# Substitutions in a minibinder against a DUF7674 domain protein

The binder covers a mostly helical surface of a DUF7674 domain-containing protein from Neisseriaceae, where tryptophans and other nonpolar side chains lie among acidic and polar ones. Its first and third helices face this surface. All structures and changes in binding described here are computed, not measured.

Target sequence: MNYDQFLNKIKGISLISLSIDKFISEWGDDLPVMLFGEIGKTIVNNLSNFSINECNDIFAYIEEGMLSGEELLKNCIATGLLESMYNSSQKENNWLNINNMLDPLSRQYVDEWINIGE

Starting binder: SRKKEIIRLLRELNLLFSNFTDAAIAADDAETMKVAGLASETLTEMQNIVRDAVPDFDPEEQAELYGRVAVYRDEQRKILEKLAAR

This is the structural model for those sequences.
Amino acid sequence: MNYDQFLNKIKGISLISLSIDKFISEWGDDLPVMLFGEIGKTIVNNLSNFSINECNDIFAYIEEGMLSGEELLKNCIATGLLESMYNSSQKENNWLNINNMLDPLSRQYVDEWINIGE
Amino acid sequence: SRKKEIIRLLRELNLLFSNFTDAAIAADDAETMKVAGLASETLTEMQNIVRDAVPDFDPEEQAELYGRVAVYRDEQRKILEKLAAR
Repeated sequence: MNYDQFLNKIKGISLISLSIDKFISEWGDDLPVMLFGEIGKTIVNNLSNFSINECNDIFAYIEEGMLSGEELLKNCIATGLLESMYNSSQKENNWLNINNMLDPLSRQYVDEWINIGE
Repeated sequence: SRKKEIIRLLRELNLLFSNFTDAAIAADDAETMKVAGLASETLTEMQNIVRDAVPDFDPEEQAELYGRVAVYRDEQRKILEKLAAR
């Protein structure tokens, strides 16, 4: 899976597509880490607004990207999207729900990242 | 372990970048100079953290850390240019 393939897949979810299009309209398409941070924030802030199928697709796409993504995509998911999800989930107080929805590779990355300094 | 230390340094770099990103996205024209100063401070701190830690890591780990700073530097530069153009 490459960067463009991931974006095309996740834009199938309308709330995420609106967030991506708004970010690119305002800031351009040359800020991949910031864009993926905005995707992570959007997922956390709208978690209750996705259908069950949308949630399943979102977290499956993230795990597929972590498992078989090219290096650019893996970096954007890990450092942009997943770390932003953790930070946003602290403000929304829904980290337990997010963590339970993460698949094994994605969850391992975030769990290792959270436990720094503990 | 060296893997654990890499993850710690990546978290430090991400937190510095996230603080800058929040300020930059929120900035209006009146705050552009403040955001530029914050970007310079953030980049300097990132470079110092990596420079001080790098001798303890193998070449692949070093490349990962320097690569992260380069990505953050490039994105900070780009958003500052976009802010200046508004």

Each variant is compared with the parent sequence, the best design up to that point.

1. I to M at position 7 alters a first-helix residue resting against target I116. This is predicted to strengthen binding greatly, and M7 enters the parent sequence. Methionine touches the same residue, so the contacts do not explain the gain.

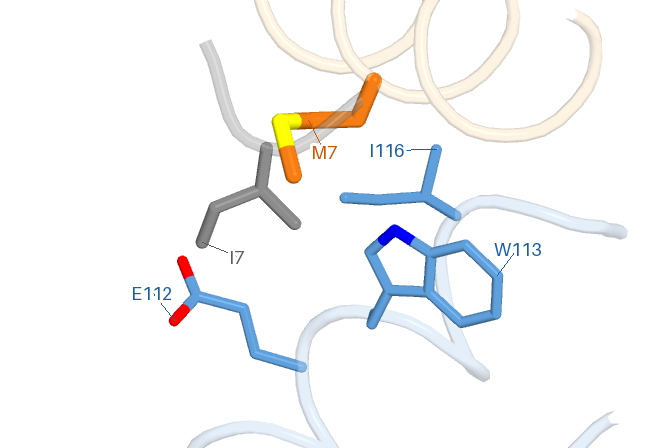
I to M at position 7 near target E112, W113 and I116, with the old side chain gray, the new one orange and target residues blue. Here and below, any dashes link polar atoms that lie close in one sampled model; the discussion ignores those that don't recur across predictions.

2. L to F at position 83 enlarges a third-helix side chain lying against target W27. The predicted effect is strongly negative. F83 still meets the tryptophan, so the ring may simply fit there less well than leucine.

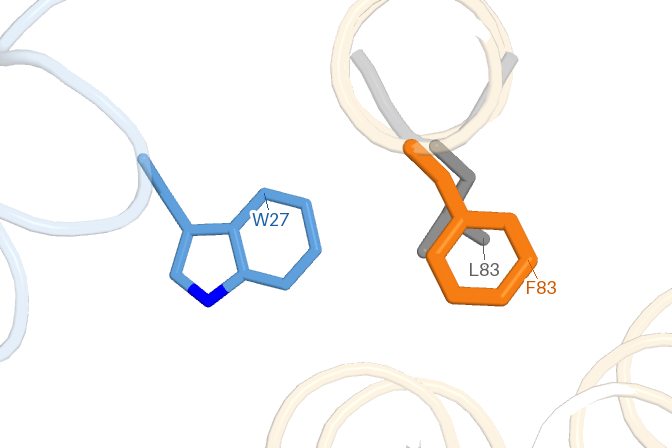
L to F at position 83, beside target W27.

3. This variant combines L to G at position 15, I to L at 25 and E to I at 75. L15 grazes target N87, I25 contacts target W27, M34 and E38, and E75 hydrogen-bonds to the backbone of target V33 and M34. It is a much poorer predicted binder. L25 moves to target E26, and I75 keeps nonpolar contact but loses the hydrogen bonds. That loss may matter, as may glycine's tendency to loosen helices.

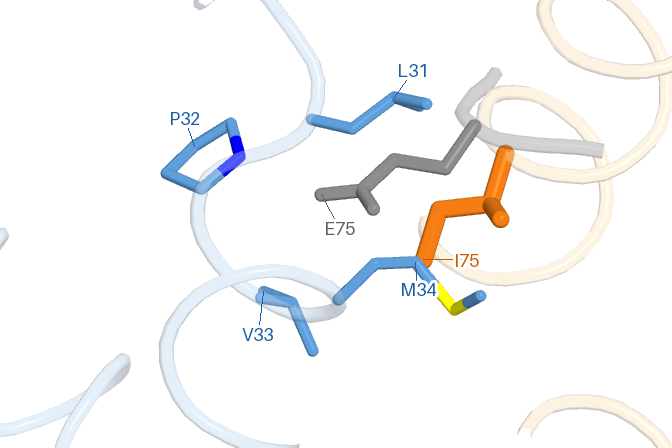
E to I at position 75, with target L31, P32, V33 and M34.

4. N to Y at position 14 comes with T to M at 21 and I to M at 79. N14 hydrogen-bonds to target E83, N87 and the T79 backbone, while T21 and I79 both touch target M34. The set is predicted to be very damaging. Y14 bonds to target S88 instead, and neither methionine contacts target M34. Either the lost polar network or the altered packing could be responsible.

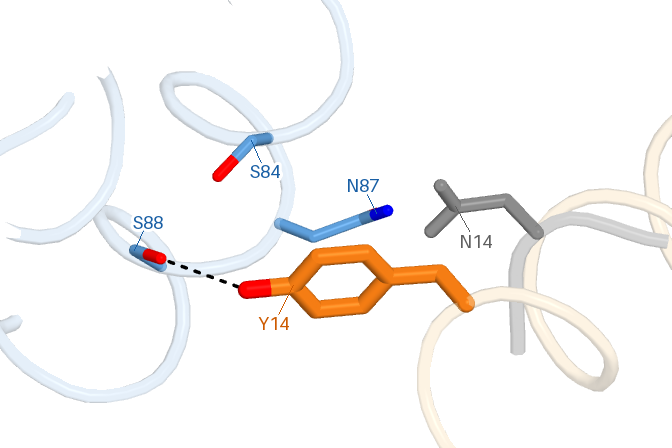
N to Y at position 14 near target S84, N87 and S88, with the old binder laid onto the new pose.

5. The substitutions are R to I at position 8, E to F at 75 and R to Y at 86. The old residues meet target I116, the V33 and M34 backbone, and W27, respectively. Binding is predicted to weaken. The binder shifts, I8 and Y86 make no lasting contact, and F75 lies against target W27, L31 and M34. Its ring probably cannot compensate for the missing backbone bonds, though its effect is not isolated.

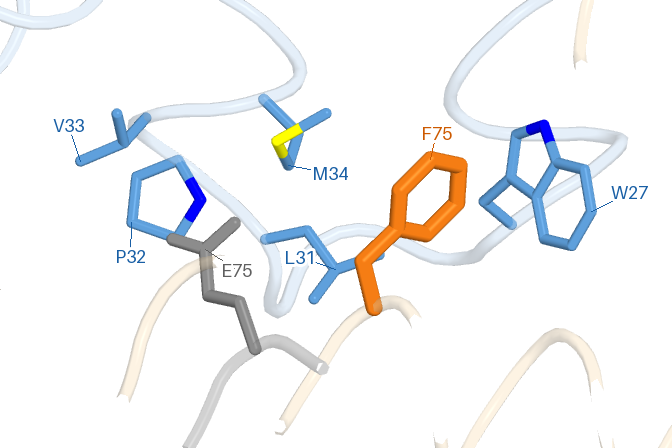
E to F at position 75, among target W27, L31, V33 and M34.

6. E to R at position 5, M to V at 7 and Q to M at 47 come together. Only M7 has a steady partner, target I116. The predicted effect is positive, and all three are carried forward. V7 reaches target W113 as well as I116, and binder V71 gains contact with target V33. This extra packing may help, although R5 and M47 could act indirectly from outside the interface.

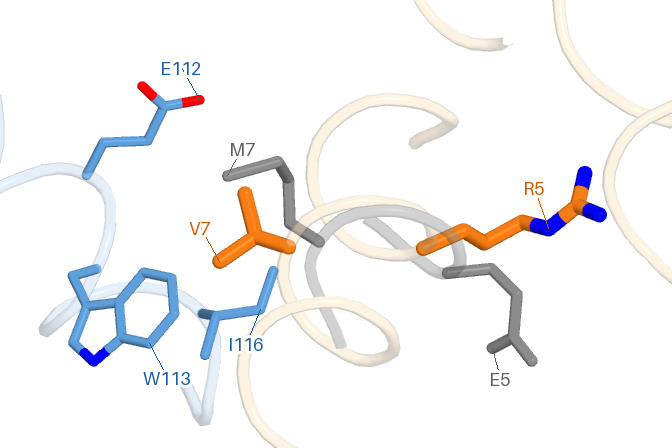
M to V at position 7 and E to R at position 5, with target E112, W113 and I116.

7. A to W at position 24 replaces a methyl group touching target W27. This is predicted to be harmful. W24 keeps that partner, but binder N14 loses its bond to target E83 and its contact with W113. Despite new hydrogen bonds elsewhere, the bulky ring seems to seat the first helix less well.

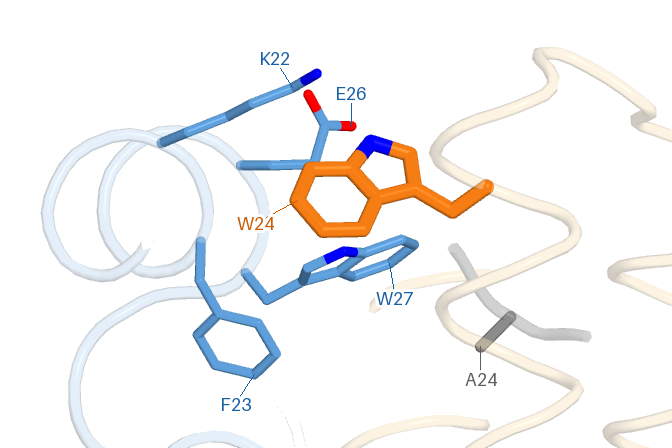
A to W at position 24 near target K22, F23, E26 and W27, with the old binder laid onto the new pose.

8. K to H at position 3 changes a residue that only brushes target E112 and I116. It is predicted to be harmless but brings no gain, so K3 stays. H3 has no steady partner, and there was probably little to lose.

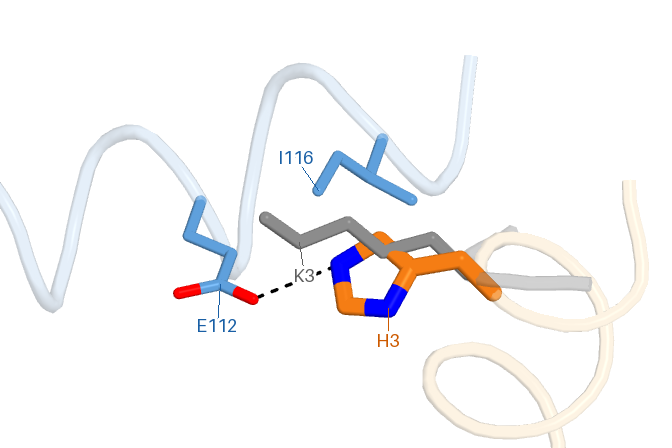
K to H at position 3, near target E112 and I116.

9. K to L at position 3 accompanies Y to S at 72 and L to I at 83. K3 is peripheral, Y72 touches target T79, and L83 touches target W27. The combination is predicted to weaken binding sharply. The binder cannot be placed reliably, so its contacts offer no explanation.

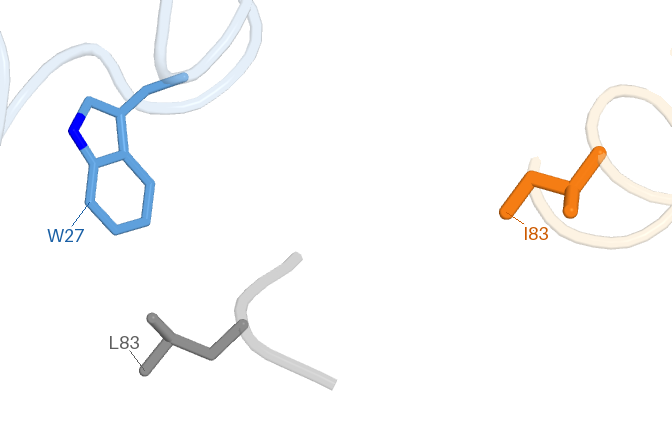
L to I at position 83 beside target W27, with the variant laid onto the earlier design's pose.

10. A to I at position 24 puts a branched side chain where alanine meets target W27. The result is a far poorer predicted binder. I24 contacts target M34 instead, while neighboring I25 loses both target W27 and M34. Taken with the tryptophan variant, this suggests that position 24 has little room.

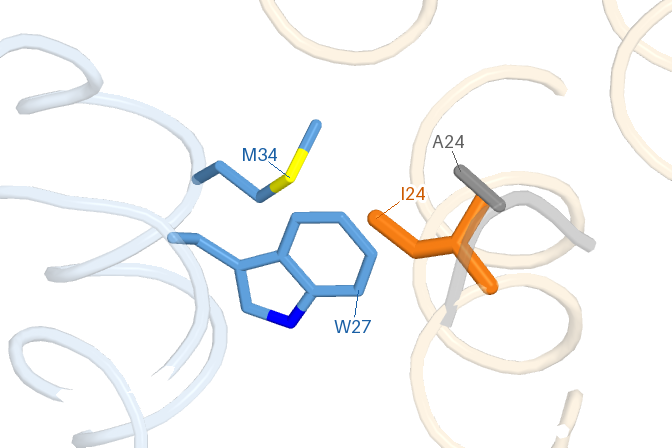
A to I at position 24, with target W27 and M34.

11. F to P at position 17 is paired with R to L at 51. F17 leans on target V33, whereas R51 has no regular target contact. The pair is predicted to be highly damaging. Neither new residue engages the target, and binder N14 loses its bond to target N87. Proline, lacking a backbone NH, probably distorts the first helix, though L51 may contribute.

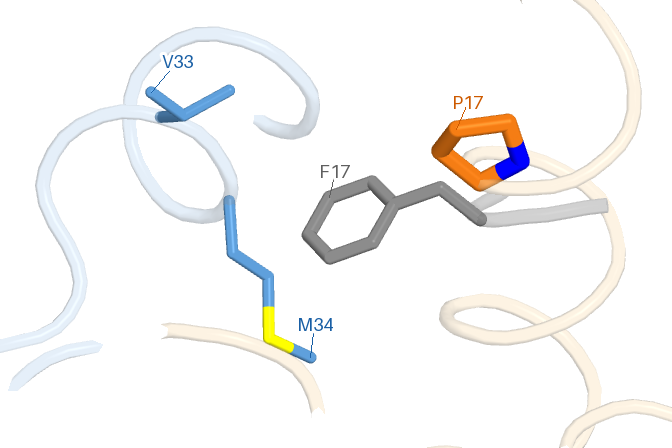
F to P at position 17, near target V33 and M34.

12. L to K at position 83 introduces a charge where leucine meets target W27. Predicted binding is much weaker. K83 still touches the ring, but distant binder N14 loses its bonds to target E83 and N87. As with phenylalanine, mere contact seems insufficient without leucine's particular nonpolar shape.

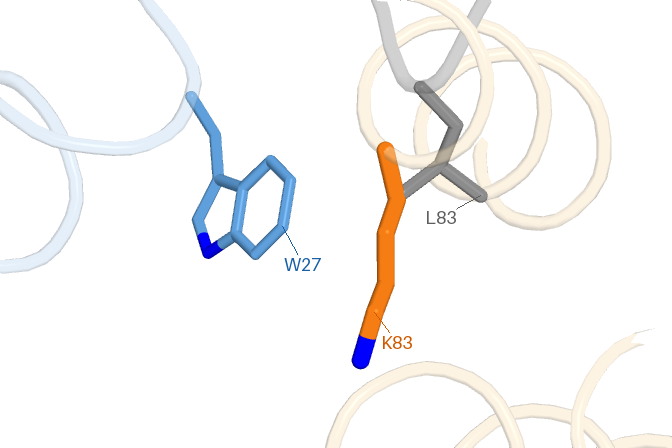
L to K at position 83, beside target W27.

13. This variant carries A to Q at position 24, E to R at 75 and L to K at 83. A24 and L83 contact target W27, and E75 bonds to the backbone of target V33 and M34. The predicted effect is severely negative, and no dependable binding arrangement emerges. K83 was unfavorable alone, and arginine presumably suits backbone NH groups poorly because it is itself a hydrogen-bond donor.

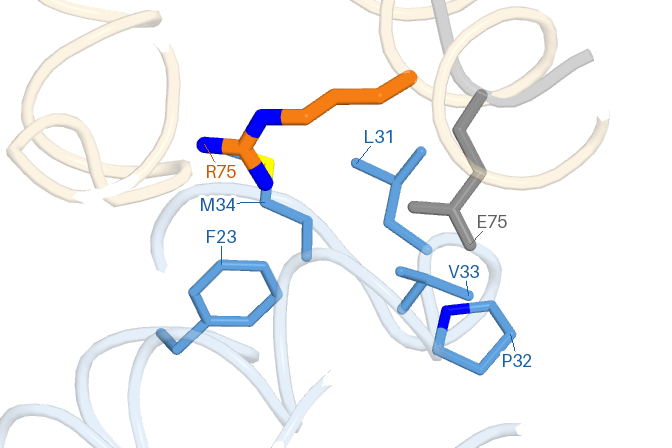
E to R at position 75 near target L31, P32, V33 and M34, with the variant laid onto the earlier design's pose.

14. S to E at position 18 comes with V to Q at 71. S18 hardly reaches target K41, and V71 touches target V33. The pair is predicted to be advantageous and joins the parent sequence. E18 lies against target K41 and hydrogen-bonds to target N87, while Q71 keeps its old partner and bonds to target N75 and T79. Longer polar side chains apparently bridge gaps here, though their contributions cannot be separated.

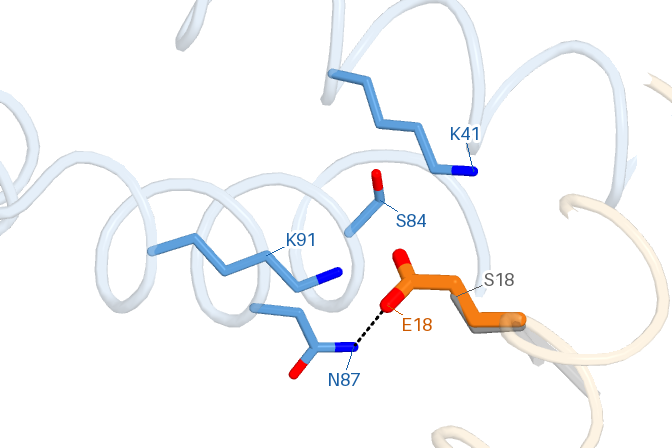
S to E at position 18, with target K41, S84, N87 and K91.

15. N to M at position 14 is combined with L to F at 83. N14 bonds to target E83 and N87 and touches W113, while L83 meets target W27. These are predicted to be very harmful. M14 makes no stable contact, and F83 stays on the tryptophan. Losing the amide is plausibly costly, but F83 alone already carried a large penalty.

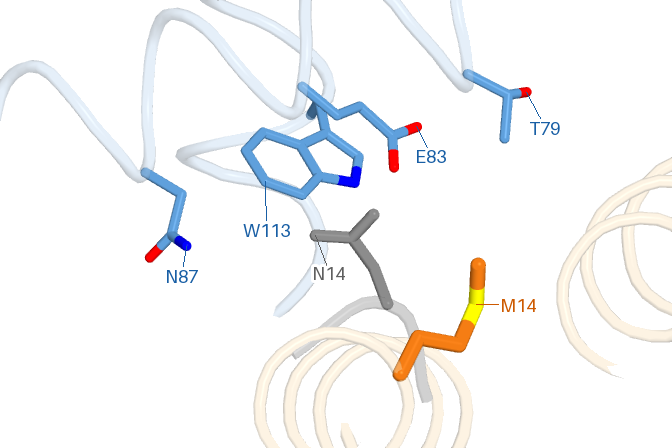
N to M at position 14, with target T79, E83, N87 and W113.

16. K to Y at position 78 accompanies R to M at 86. K78 bonds to the backbone of target D30 and touches L31, while R86 rests on target W27. Predicted binding is essentially unchanged, and neither is kept. Y78 lies along target D30 and L31, M86 disengages, and binder K82 loses its salt bridge to target D30. Tyrosine packing may offset the lost polar contacts.

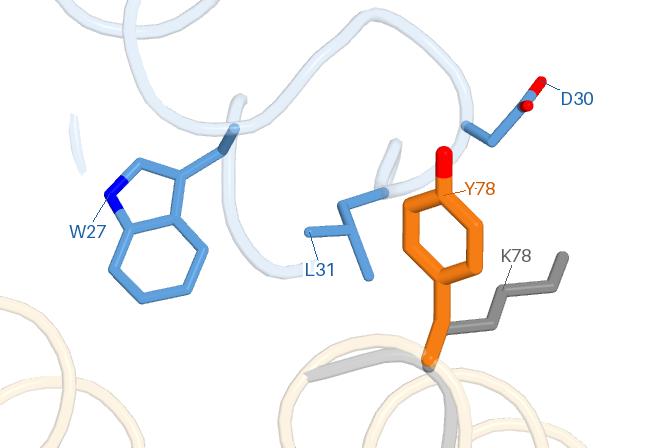
K to Y at position 78, near target W27, D30 and L31.

17. K to Y at position 4, T to F at 21 and A to I at 24 change residues touching target I116, M34 and W27, respectively. This is a much poorer predicted binder. Each keeps its partner and F21 adds target F23, but binder I25 loses target M34 and binder E18 loses target K41. Crowding is a likely cause, and I24 alone could account for it.

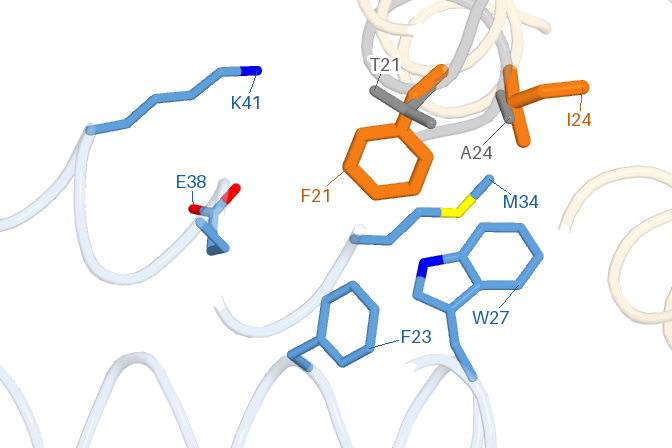
T to F at position 21 and A to I at position 24, with target F23, W27, M34, E38 and K41.

18. Q to M at position 71 replaces a residue that touches target V33 and hydrogen-bonds to target N75 and T79. The substitution is predicted to be tolerated, without improvement, so Q71 remains. M71 nestles against target V33 and T79, suggesting that packing can stand in for those bonds.

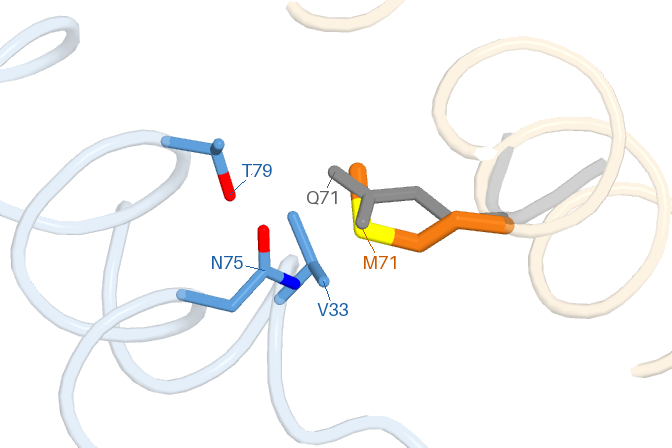
Q to M at position 71, with target V33, N75 and T79.

The best design carries R5, V7, E18, M47 and Q71. It is a far better predicted binder than the start, with a confidently modelled interface.

Final binder: SRKKRIVRLLRELNLLFENFTDAAIAADDAETMKVAGLASETLTEMMNIVRDAVPDFDPEEQAELYGRVAQYRDEQRKILEKLAAR

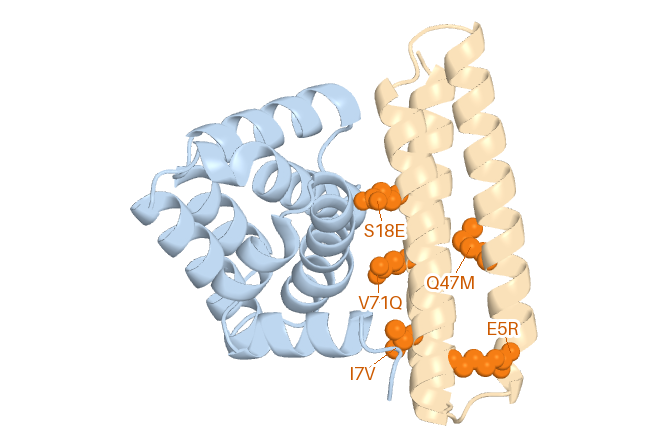
The final complex, with the target pale blue, the binder pale orange and side chains that differ from the start as orange spheres.

The predictions favor closely fitted nonpolar side chains around target W27, L31 and M34, supplied by binder A24, I25, I79 and L83. At the other end, binder V7, L10 and R11 cover target W113. The favored designs also keep two polar anchors, although these were only substituted alongside other positions: an amide at 14 for target E83 and N87, and a carboxylate at 75 for the backbone of target V33 and M34. Glutamate at 18 together with glutamine at 71 is favored, and methionine serves about as well at 71.

Positions 3, 78 and 86 appear more forgiving. The predictions argue against bulk at 24 and phenylalanine or lysine at 83 and, less directly, against glycine or proline within the first helix and trading either polar anchor for hydrophobic contact.